Interviewer: The target is a DeoR family transcriptional regulator from Brochothrix thermosphacta: MLKEERHKLILNELDATGLFDLKAFSRAYEMSEMTLYRDLQYLETTGKLIRISGGAKLLPIDSCVVCHKQPQSKRQRITLHLISGVEKKACCAHCALIYLEKHMKEVQQIF

The starting antibody Fv, with heavy (HC) and light (LC) chains each numbered sequentially, is: VH: EVQLLESGGGLVQPGGSLRLSCAASGFSFNLYIMSWVRQAPGKGLEWVSAIIGIKGRTYYADSVKGRFTISRDNSKNTLYLQMNSLRAEDTAVYYCARETVSRGRLADLWGRGTLVTVSS VL: QSVLTQPPSVSAAPGQKVTISCSGSSSNIGKKGVSWYQQLPGTAPKLLIYDNSNRPSGIPDRFSGSKSGTSATLGITGLQTGDEADYYCGTWDSSGKYAVFGGGTKLTVL

Designer: All structures and outcomes here are computer predictions, with nothing measured in a lab.

Interviewer: What happens with HC G53→D in CDR-H2 and HC R103→H in CDR-H3?

Designer: The start has no reliable pose, so neither original residue has known contacts. Together the mutations are predicted to weaken binding. The variant is also unplaced, leaving the cause unclear.

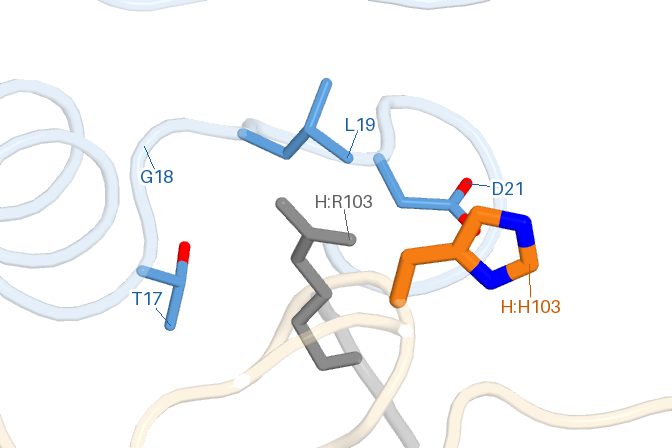
HC R103→H near target T17, G18, L19 and D21, with old side chains gray, new ones orange and target residues blue. In every panel, a dashed line is a polar contact in that particular model; the text follows the consensus of the predictions, so the two can differ.

Interviewer: And HC S102→A, removing a hydroxyl from that still unplaced CDR-H3?

Designer: Predicted binding is weaker. There is again no dependable pose to explain why, and the start remains the parent.

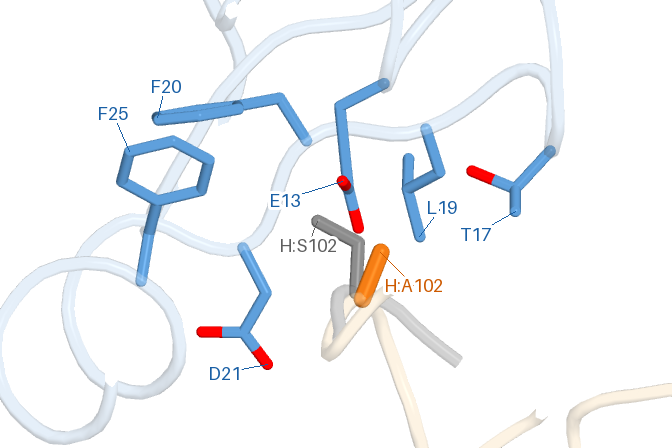
HC S102→A near target E13, F20 and D21.

Interviewer: What about shrinking two CDR-H2 residues, also without known contacts, through HC I52→V and I54→G?

Designer: This variant is a better predicted binder and becomes the parent. A pose emerges, with HC V52 against target Y29 and HC G54 grazing target M1. Less bulk may let the loop settle, though neither mutation can take sole credit.

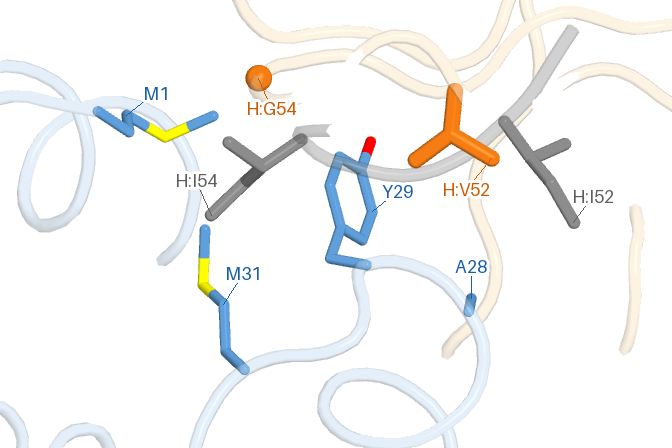
HC I52→V and I54→G near target M1, A28, Y29 and M31.

Interviewer: HC S28 in CDR-H1 only brushes target K8. How does S28→D fare?

Designer: It is predicted to strengthen binding and is kept. The aspartate rests against K8 and forms a salt bridge, so the gain probably comes from pairing opposite charges.

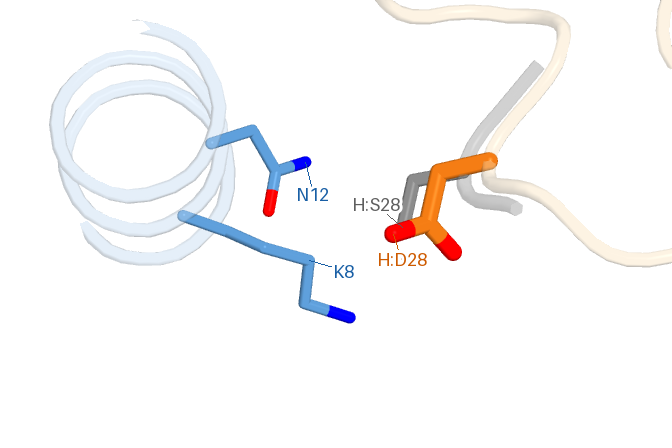
HC S28→D near target K8 and N12.

Interviewer: Suppose HC D28→E lengthens that salt-bridging residue, alongside LC G96→R at a CDR-L3 position with no lasting contact?

Designer: The pair is predicted to be deleterious, so the parent stands. HC E28 keeps the bridge and adds a hydrogen bond to target N12, while LC R96 finds no consistent partner. Those contacts don't account for the loss.

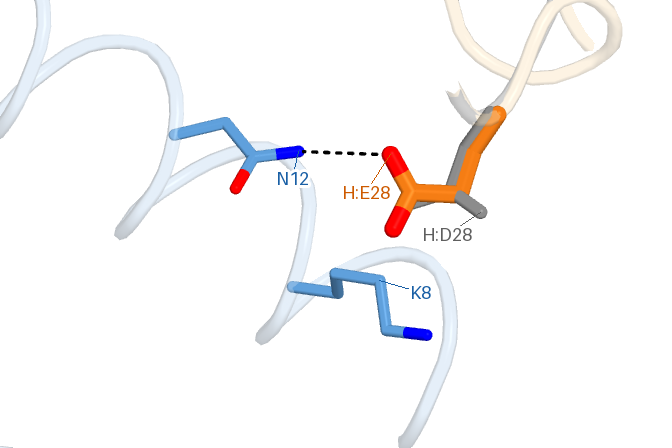
HC D28→E near target K8 and N12.

Interviewer: HC V52 lies against target Y29. What does V52→T do?

Designer: The variant is predicted to bind more tightly and is the new parent. Threonine, similar in shape but polar, still meets Y29, while CDR-H1 shifts. HC L31 leaves target E5 and Y29 to pack on target N12 and hydrogen-bond to it through the backbone, and HC Y32 gains target A16. That seating apparently outweighs losing the HC D28 salt bridge.

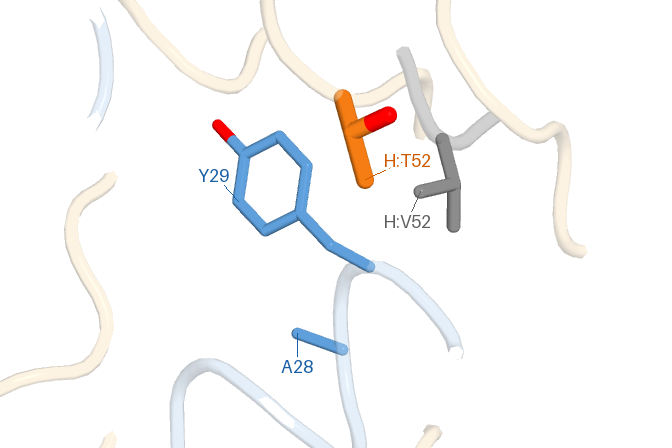
HC V52→T near target A28 and Y29.

Interviewer: And HC T52→I, restoring the original residue beside target Y29?

Designer: That gives a poorer predicted binder. Isoleucine still touches Y29, but HC L31 slips from target N12 back to E5 and Y29, and HC Y32 trades target A16 for L9. Position 52 seems to govern how CDR-H1 sits.

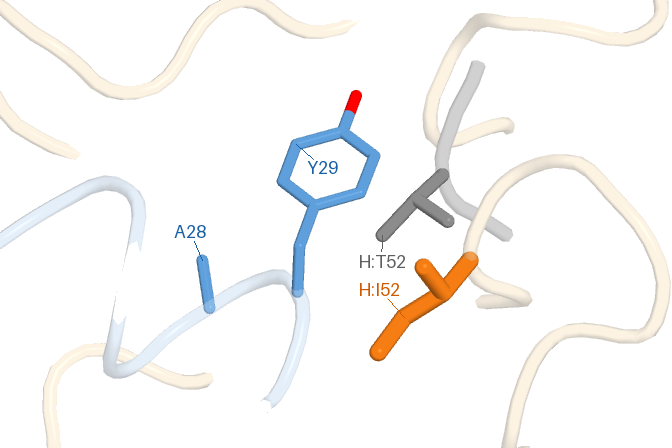
HC T52→I near target A28 and Y29.

Interviewer: In the parent, HC S102 hydrogen-bonds to target E13 through both backbone and side chain, bonds to the target D21 backbone, and nestles against F20 and D21. What about S102→T?

Designer: Predicted binding is much weaker, and no reliable pose remains. The hydroxyl is retained, so the extra methyl probably crowds a snug site. Given the earlier alanine result, both small size and a hydroxyl may matter.

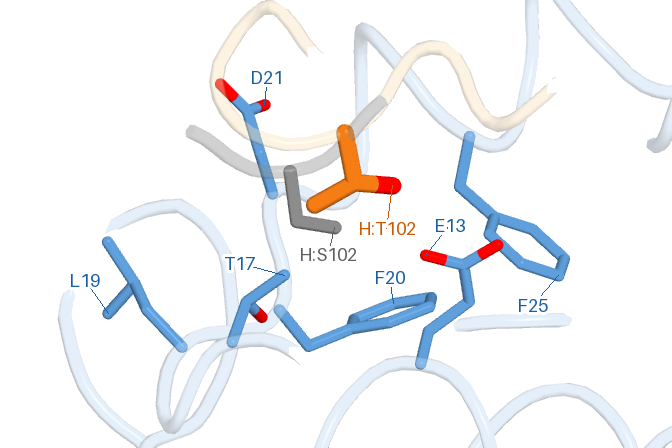
HC S102→T near target E13, F20 and D21.

Interviewer: What if HC T52→V, at the target Y29 contact, comes with LC K32→Y in CDR-L1, where lysine skims target R27?

Designer: Together they are predicted to weaken binding sharply. Both positions keep their contacts, and the LC G96 backbone gains a hydrogen bond to R27. However, HC Y32 loses target A16 and HC R57 loses Y29. Valine already trailed threonine, and the tyrosine may add to the cost.

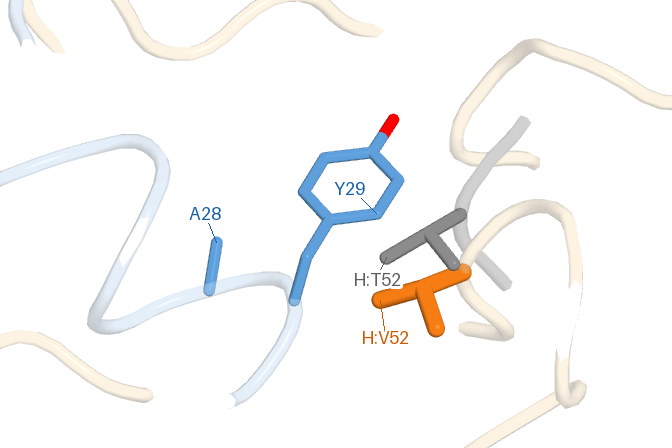
HC T52→V near target A28 and Y29.

Interviewer: HC L31 packs against target K8 and N12, with a backbone hydrogen bond to N12. Does its isomer, L31→I, behave differently?

Designer: It is predicted to bind far more weakly. Isoleucine keeps the packing and adds target L9, but the hydrogen bond disappears. Branching nearer the backbone may hold the loop out of position.

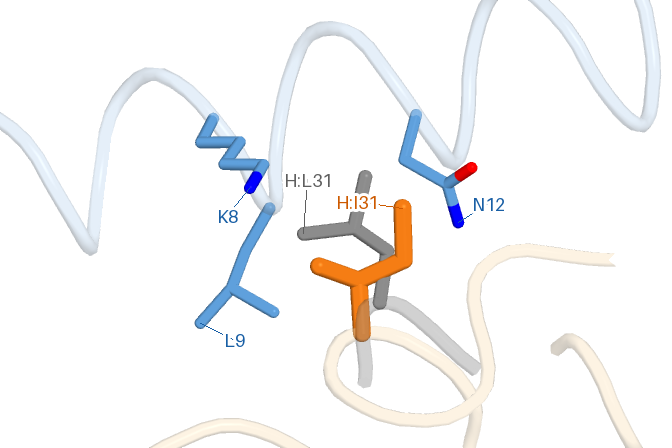
HC L31→I near target K8, L9 and N12.

Interviewer: LC K97 in CDR-L3 forms a salt bridge with target E30. What comes of K97→Y?

Designer: A much poorer predicted binder, with no trustworthy pose. Tyrosine cannot supply the positive charge that E30 appears to need.

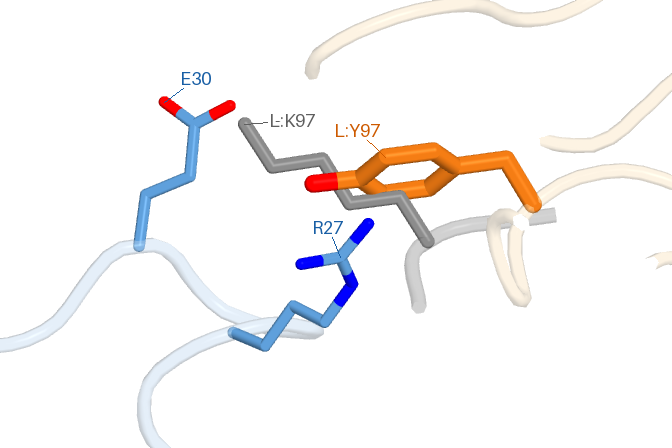
LC K97→Y near target R27 and E30.

Interviewer: HC R103 lies along target T17 and L19 and hydrogen-bonds to the T17 backbone. How about R103→T?

Designer: This is predicted to be strongly deleterious, and the pose becomes uncertain. Threonine is probably too short to cover those residues and reach the backbone.

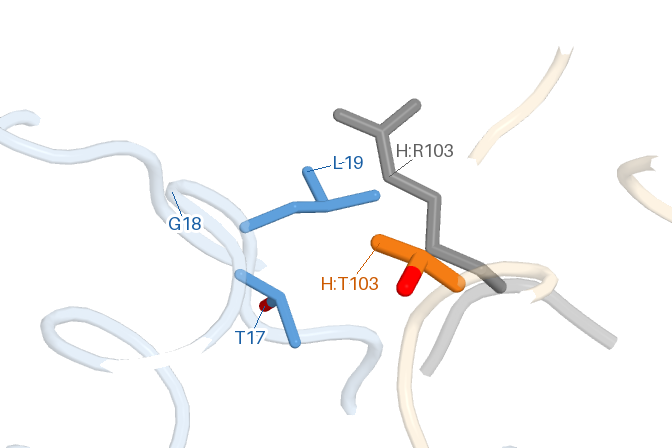
HC R103→T near target T17, G18 and L19.

Interviewer: Take HC T52→L, again at target Y29, with LC G96→D, where glycine just grazes target R27.

Designer: Predicted binding is far weaker. HC L52 leaves Y29 and only brushes target A28, and LC D96 makes no salt bridge with R27. HC R57 also loses Y29, and HC Y32 loses target N12. Leucine may fit poorly, but the two mutations' effects can't be separated.

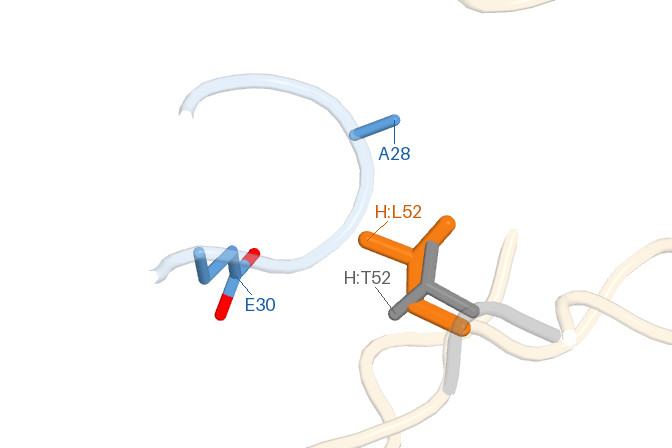
HC T52→L near target A28 and E30, with the old binder laid onto the new pose.

Interviewer: And going smaller at the target Y29 contact, with HC T52→A alone?

Designer: That is predicted to weaken binding greatly. Alanine loses Y29 and merely skims target A28. The HC D28 salt bridge with target K8 returns, but HC L31 moves from target N12 toward M1, and HC Y32 loses target A16. Alanine seems too small to support the parent's arrangement.

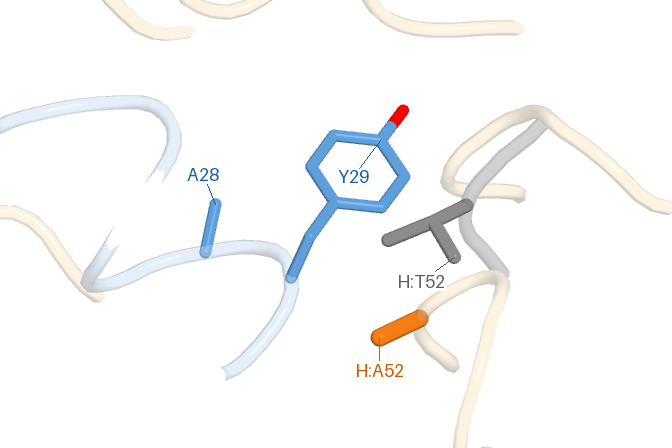
HC T52→A near target A28 and Y29.

Interviewer: What about HC S102→D with HC R103→Q, replacing the serine bonded to target E13 and D21 and the arginine along T17 and L19?

Designer: The variant is a far poorer predicted binder and cannot be placed reliably. Aspartate would bring negative charge beside two acidic residues, and glutamine lacks arginine's reach and charge. Either could be responsible.

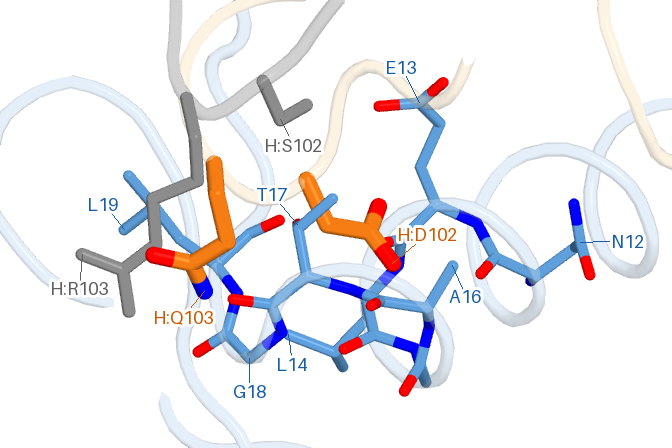
HC S102→D and R103→Q near target E13, T17 and L19, with the variant laid onto the earlier design's pose.

Interviewer: HC Y32 in CDR-H1 rests on target N12 and A16. What follows from Y32→L?

Designer: Predicted binding is considerably weaker. Leucine loses A16 and hardly reaches N12, suggesting that the broad ring is needed to span this helix surface.

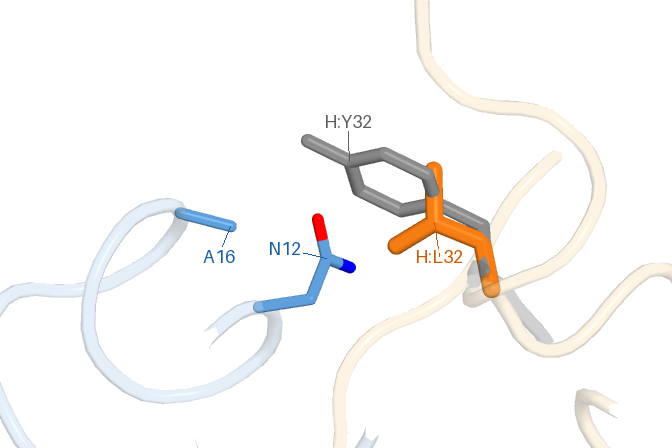
HC Y32→L near target N12 and A16.

Interviewer: Which design is best overall?

Designer: The one carrying HC S28→D, I52→T and I54→G. It has a confidently modelled interface and is predicted to bind far more tightly than the start: VH: EVQLLESGGGLVQPGGSLRLSCAASGFDFNLYIMSWVRQAPGKGLEWVSAITGGKGRTYYADSVKGRFTISRDNSKNTLYLQMNSLRAEDTAVYYCARETVSRGRLADLWGRGTLVTVSS VL: QSVLTQPPSVSAAPGQKVTISCSGSSSNIGKKGVSWYQQLPGTAPKLLIYDNSNRPSGIPDRFSGSKSGTSATLGITGLQTGDEADYYCGTWDSSGKYAVFGGGTKLTVL

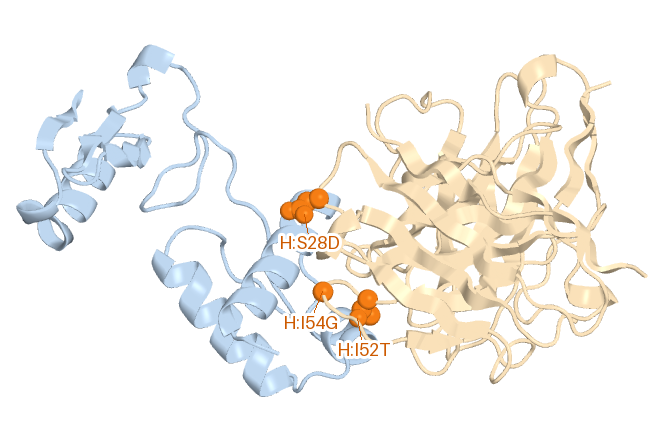
The final complex, with the target pale blue, the binder pale orange and side chains that differ from the start as orange spheres.

Interviewer: So what does this target want from a binder?

Designer: The predictions favor a CDR-H3 anchored around target E13, with a small hydroxyl-bearing serine at HC 102 and a long arginine at HC 103 along target T17 and L19. HC T100 and V101 support them, the valine covering target A24 and F25. On the helix bearing target N12 and A16, they favor leucine at HC 31 and an aromatic ring at HC 32.

Beside target Y29, small, branched, polar threonine does best at HC 52, with HC I33, G53, R57 and Y59 completing that patch. Target E30 takes positive partners, LC K97 and HC R57. Aspartate at HC 28 helped earlier, though its salt bridge is absent from the final pose.

The predictions argue against enlarging HC 102, shortening HC 103, removing the LC 97 charge, or accepting a new contact at the expense of CDR-H1's hold on target N12 and A16.